Scientist: The surface this minibinder covers on shikimate kinase from Bacteroidota is a patch of helices and neighbouring loops.

The target sequence is: MNLVLIGYMGSGKSAVGRALAQTLDFQFNDLDQLIEQSESQTIAGIFQTKGEIYFRKKEAEAIRDVLSKNKKVVLATGGGTPCYGNTMDFLLQQPNVSTIYLKTSLEVLTGRLFIEKESRPLIAHLKSTEDLNDFIRKHLFERTAVYERANEIVITDGLEVTEIVREIIARLF

The 74-residue starting binder is: MSEEEERLEKAENVGRKSVDDAVEDLKDEGKELTRENLKEMAEFHLEAFLEHGSKDGLDDMREEIDANIDAVLS

Predicted complex (target, then binder):
């Protein structure tokens, strides 16, 4: 069984994914890191030199490659990964893949991302929590319909990483 | 190359790629290449870049989008 974590930026996909993989004795992969290794450049560099359409093609190829070669992997994806092309349909059609939406509330995302915003170019210019909340609300709303299709939905609010991992395992096993 | 020159070159590349991708998407969807459609779609691709890249030169990126849209429509 392969596990694919999806969710908005700031939902903790990498931290939860790494801990989940360690607990299950599964491989852990971060999809963006795999793409950067394959392309020998940063994601930002790919967008700058090749554009988003090229990046999404490489993203779709990388997902398929990882899932075809592995039986026990936890894959952390980017926030936009399931939202492009037929990627979410593909994931849902794989009998040996379970998709897990790490659902973090708008309030928690806003607070978390306001602290981190200087390191995140998309939101770095938003100077108030009200402006950030409004941006996240609109951007998340566009993505929620895709995320909610996941096989499992885990609400992360108020939970530590170890508690989230326990919840995921309880749902899957 | 200075930091300013690097920022301007990045803005040119991002602006051009955002519009190139917008044209491809609109054609694939069977939509007209109007200024409104091109602007909306190019901004969509710019936002995707900003999820991973730096916003340094964002105003220049948007100027390059407008210039590349003008070139498409001319």
């Amino acid at each position: 069984m392969n596990l694919v974590l999806i969710g908005y930026m700031g939902s903790g996909k990498s931290a939860v994914g790494r801990a989940l993989a360690q607990t299950l004795d599964f491989q852990f992969n971060d999809l963006d890191q795999l793409i950067e290794q394959s392309e020998s450049q940063t994601i930002a560099g790919i967008f700058q030199t090749k554009g988003e359409i090229y990046f999404r093609k490489k993203e779709a190829e990388a997902i398929r490659d990882v899932l075809s070669k592995n039986k026990k992997v936890v894959l952390a994806t980017g926030g936009g990964t399931p939202c492009y092309g037929n990627t979410m349909d593909f994931l849902l059609q794989q009998p040996n893949v379970s998709t897990i939406y790490l659902k973090t509330s708008l309030e928690v995302l806003t607070g978390r991302l306001f602290i981190e915003k200087e390191s995140r170019p998309l939101i770095a210019h938003l100077k108030s929590t009200e402006d950030l909340n409004d941006f996240i609300r609109k951007h998340l709303f566009e993505r929620t319909a895709v995320y909610e299709r996941a096989n499992e939905i885990v609400i992360t609010d108020g939970l530590e990483v170890t508690e989230i991992v326990r919840e995921i395992i309880a749902r899957l096993f | 190359m200075s930091e300013e020159e690097e920022r301007l070159e990045k803005a040119e590349n991002v602006g051009r790629k955002s519009v190139d991708d917008a044209v491809e998407d609109l054609k694939d969807e069977g939509k007209e290449l109007t200024r409104e459609n091109l602007k909306e779609m190019a901004e969509f691709h710019l936002e995707a870049f900003l999820e991973h890249g730096s916003k340094d030169g964002l105003d220049d990126m948007r100027e390059e989008i407008d210039a590349n849209i003008d070139a498409v429509l001319s």

How should I read the comparisons?

Colleague: The structures and binding effects are all model predictions, so experiments might show something different. Each trial is compared with the running best, and every mutation is in the binder.

Scientist: What does L50A, in the second helix, do?

Colleague: Predicted binding is reduced. L50 rests against target P121 and L122 and forms a backbone hydrogen bond with L122. The alanine variant cannot be placed reliably, so lost hydrophobic packing is only a likely explanation.

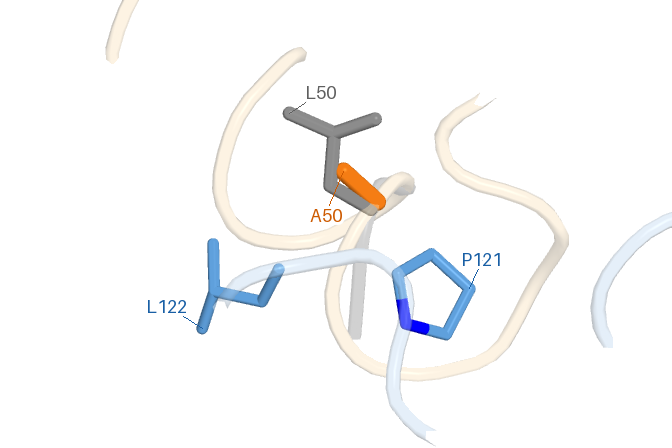
L50A overlaid on the earlier design's pose near target P121 and L122, with the old side chain gray, the new orange and target residues blue. These views use one predicted model apiece and draw its polar contacts as dashes; some don't hold up in repeat predictions, and the text doesn't count them.

Scientist: And E47D, in the same helix?

Colleague: It is predicted to bind more weakly. Binder E47 lies against target L122. Aspartate keeps the charge with less reach, which may matter, but its binding arrangement is too uncertain to tell.

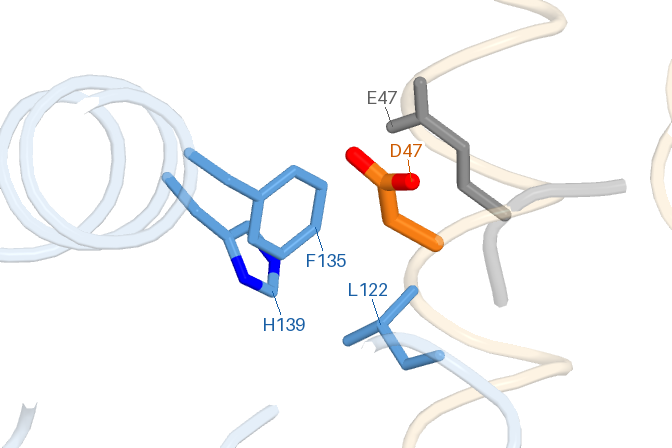
E47D beside target L122, F135 and H139.

Scientist: What about V14I in the first helix with H45N in the second?

Colleague: The pair reduces predicted binding. V14 touches target Q48, and H45 hydrogen-bonds to target E52. The variant has no dependable placement, and neither mutation can be blamed alone. The start remains the running best.

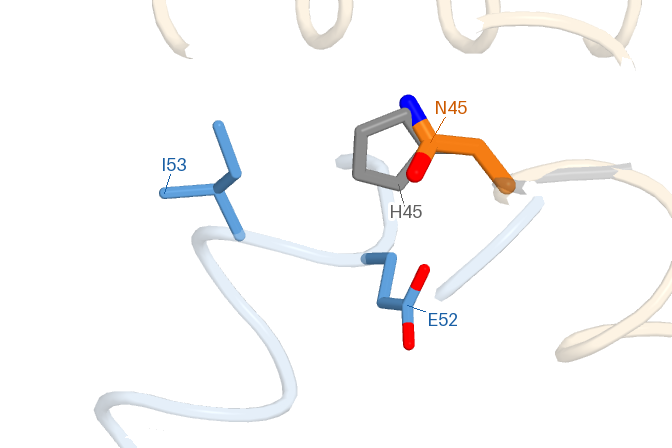
H45N overlaid on the earlier design's pose near target E52 and I53.

Scientist: How does K17N, in the first helix, fare?

Colleague: It is predicted to bind more tightly and becomes the running best. Lysine lies against target K50 and G51. Asparagine keeps the G51 contact and hydrogen-bonds to the target's Q48 backbone. That bond, and removing a positive charge beside K50, plausibly outweigh the costs: binder F49 leaves target A44, and binder E47 leaves L122 and sits near the target's similarly charged E142.

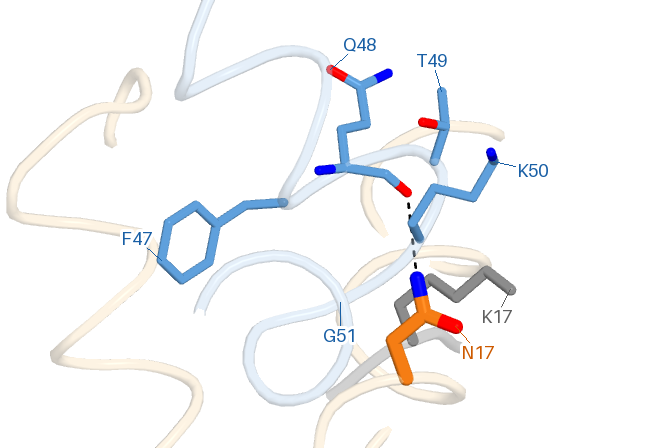
K17N beside target Q48, K50 and G51.

Scientist: With N17 in place, what does L50G do?

Colleague: Predicted binding is reduced, so leucine stays. Glycine only grazes target P121 and L122, losing the packing and backbone bond to L122, although binder H45 gains contact with target I53. Together with the alanine result, this suggests that a substantial side chain holds the helix against this loop.

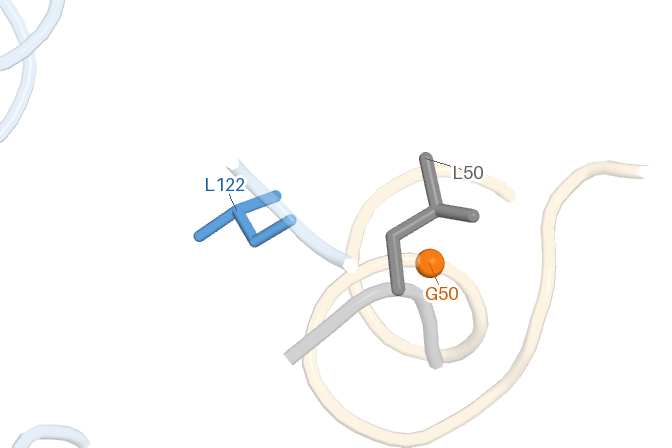
L50G beside target L122.

Scientist: And H52Y, late in the second helix?

Colleague: Predicted binding is improved, and the mutation is carried forward. Histidine contacts target I43, A44 and F47; tyrosine keeps these and reaches F55. Its larger ring probably fills this hydrophobic patch better. Binder N17 also gains a hydrogen bond to the target's F47 backbone.

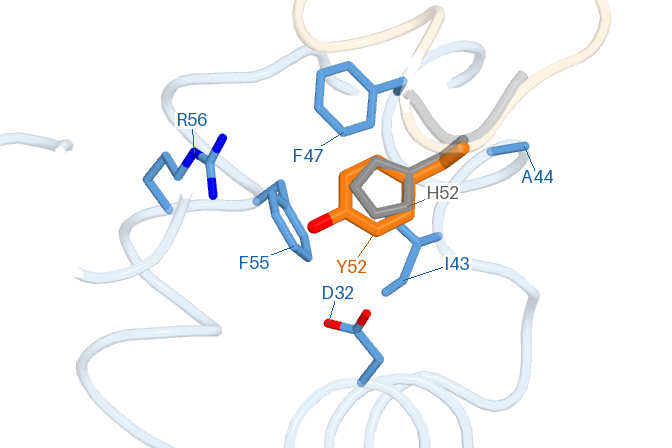
H52Y among target I43, A44, F47 and F55.

Scientist: What comes of D25E, in the first helix?

Colleague: Predicted binding is about the same, so D25 stays. Aspartate scarcely reaches target I53 and Y84, whereas glutamate meets I53 and hydrogen-bonds to Y84. The added contacts bring no evident benefit.

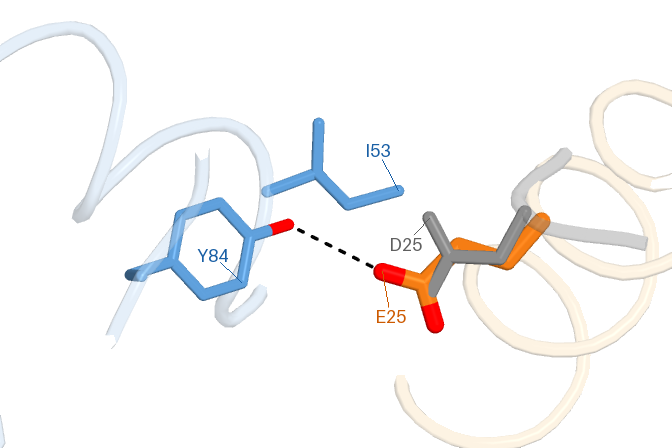
D25E beside target I53 and Y84.

Scientist: And K10M, earlier in that helix?

Colleague: This variant is predicted to bind more tightly and is the new running best. Both side chains lie against target Q48, and binder Y52 loses its contact with target A44, so the contacts do not explain the gain.

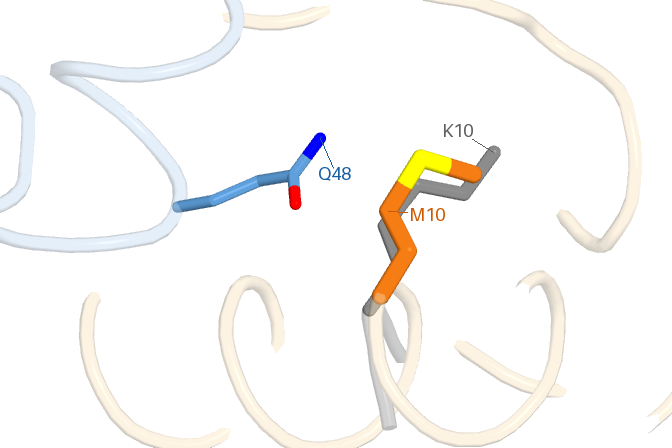
K10M beside target Q48.

Scientist: What if V14I is paired with K55A, in the loop after the second helix?

Colleague: Together they improve predicted binding, and both are kept. Isoleucine retains the contact with target Q48 and adds F47. Alanine gives up lysine's hydrogen bond and packing with target H125 and settles against P121. Either nonpolar contact could help, but their contributions cannot be separated.

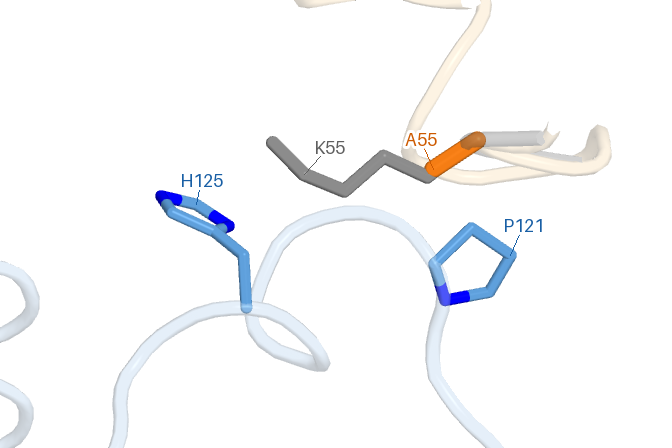
K55A beside target P121 and H125.

Scientist: How about L38I, in the second helix, with A55G?

Colleague: Predicted binding is essentially unchanged, and neither is kept. Neither side chain at binder position 38 makes steady contact with the target, while glycine only brushes target P121. This hints that alanine's contact there is dispensable.

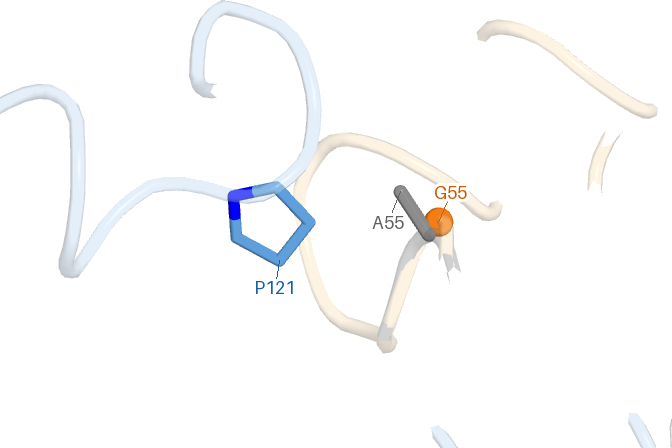
A55G beside target P121.

Scientist: What does going back with Y52H do?

Colleague: It reduces predicted binding. Histidine still touches target I43 and F55 but loses F47. Tyrosine stays, favored in both directions of the swap, probably because it covers more of the patch.

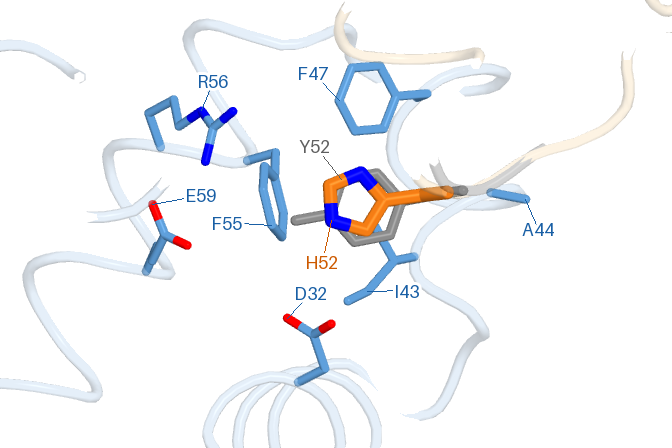
Y52H among target I43, F47 and F55.

Scientist: And N13T, in the first helix?

Colleague: The variant is predicted to bind more weakly, so N13 stays. Asparagine rests on target Q48, which threonine hardly reaches. Threonine branches close to the backbone and may be too short for that contact.

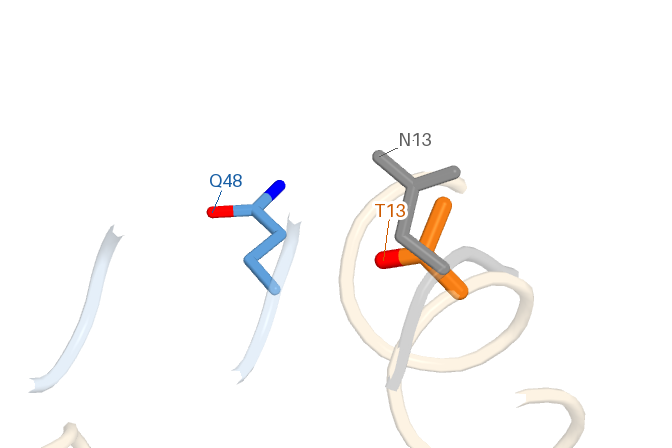
N13T beside target Q48.

Scientist: What happens with H45F and A55V together?

Colleague: Predicted binding is greatly reduced, and both are dropped. Phenylalanine lies against target E52 and I53 but cannot make histidine's hydrogen bond to E52. Valine contacts target H125 instead of P121. Depriving a carboxylate of its partner could be costly, though valine may share the blame.

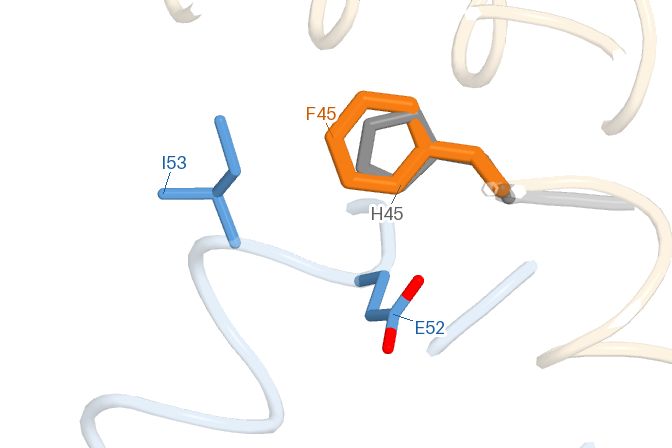
H45F beside target E52 and I53.

Scientist: And A48F with Y52H, both in the second helix?

Colleague: This pair is predicted to bind far more weakly and is set aside. A48 sits against target F47 and E52. Phenylalanine also reaches target I43, F55 and R56, while binder H52 holds only I43. Y52H alone costs less, suggesting that the bulky ring at position 48 crowds its neighbour off the patch.

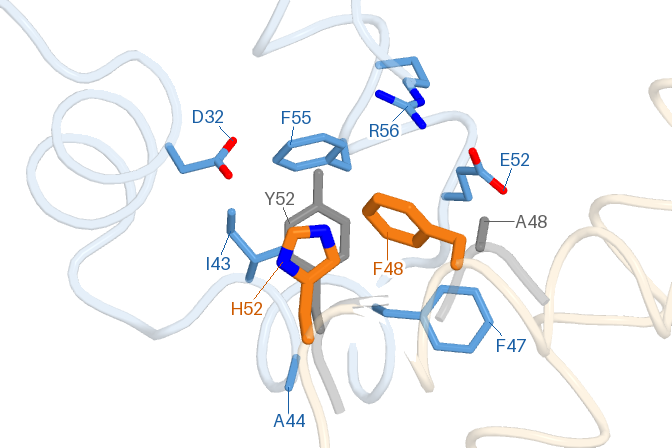
A48F and Y52H among target I43, F47, E52, F55 and R56.

Scientist: What does H45R do by itself?

Colleague: Predicted binding is sharply reduced, so histidine stays. Arginine replaces the hydrogen bond to target E52 with a salt bridge and adds contact with I53. Those favorable-looking contacts do not explain the loss; perhaps the site needs histidine's compact shape as well as its polarity.

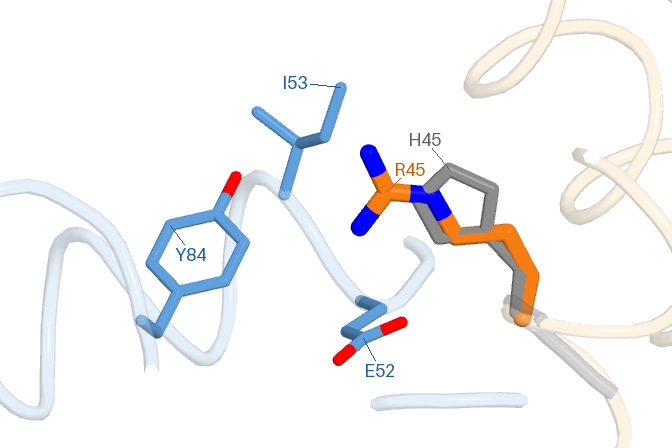
H45R beside target E52, I53 and Y84.

Scientist: How does E51V, in the second helix, compare?

Colleague: It leaves predicted binding about level and is not kept. Glutamate touches target L122 and forms a salt bridge with R143; valine loses the bridge and barely meets L122. Binder E47's like-charge pairing with target E142 also disappears, which might offset the loss.

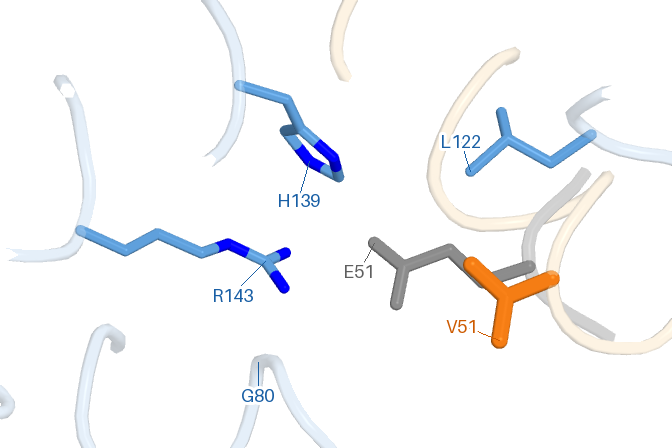
E51V beside target L122, H139 and R143.

Scientist: And N17R, in the first helix?

Colleague: Predicted binding is much the same, so N17 stays. Asparagine hydrogen-bonds to the target backbone at F47 and Q48. Arginine bonds at Q48 and T49 instead, lying along T49, K50 and G51. Since arginine is positive too, backbone bonding seems a better explanation than charge removal for the earlier K17N result.

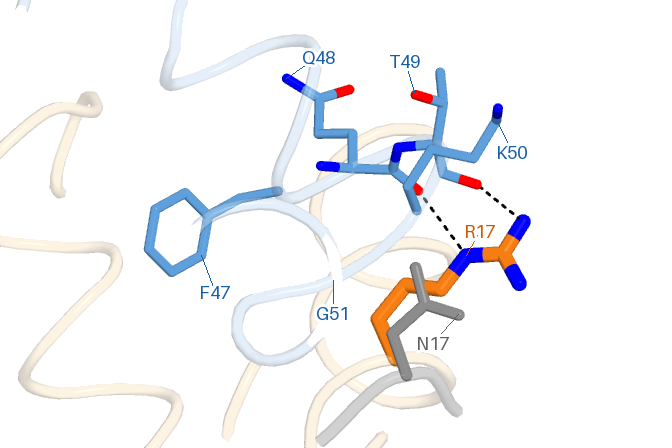
N17R beside target F47, Q48, T49, K50 and G51.

Scientist: Which design is best overall?

Colleague: The one carrying K10M, V14I, K17N, H52Y and K55A. It is predicted to bind far more tightly than the start, with a confidently modelled interface.

Its sequence is: MSEEEERLEMAENIGRNSVDDAVEDLKDEGKELTRENLKEMAEFHLEAFLEYGSADGLDDMREEIDANIDAVLS

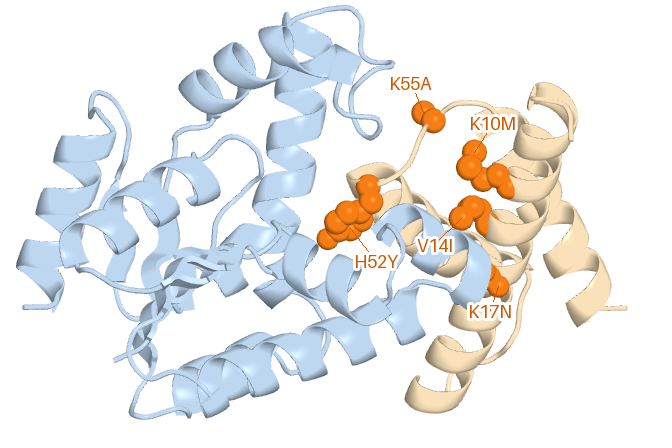
The whole final complex, with the target pale blue, the binder pale orange and side chains that differ from the start as orange spheres.

Scientist: So what does this target want from a binder?

Colleague: On the first helix, the predictions favor M10, N13 and I14 around target Q48, though I14's benefit is seen only alongside K55A. They also favor a side chain at position 17 that hydrogen-bonds to the target backbone. Binder D21 bonds to the backbone at target E52 and I53, but is never varied.

On the second helix, they favor histidine at 45 facing target E52, leucine at 50 against target L122, and tyrosine at 52 across target I43, F47 and F55, probably with a small residue at 48. Binder positions 25, 51 and 55 look more tolerant. The predictions argue against shortening binder N13, E47 or L50, and against bulky replacements at 45 or 48, even when these add contacts.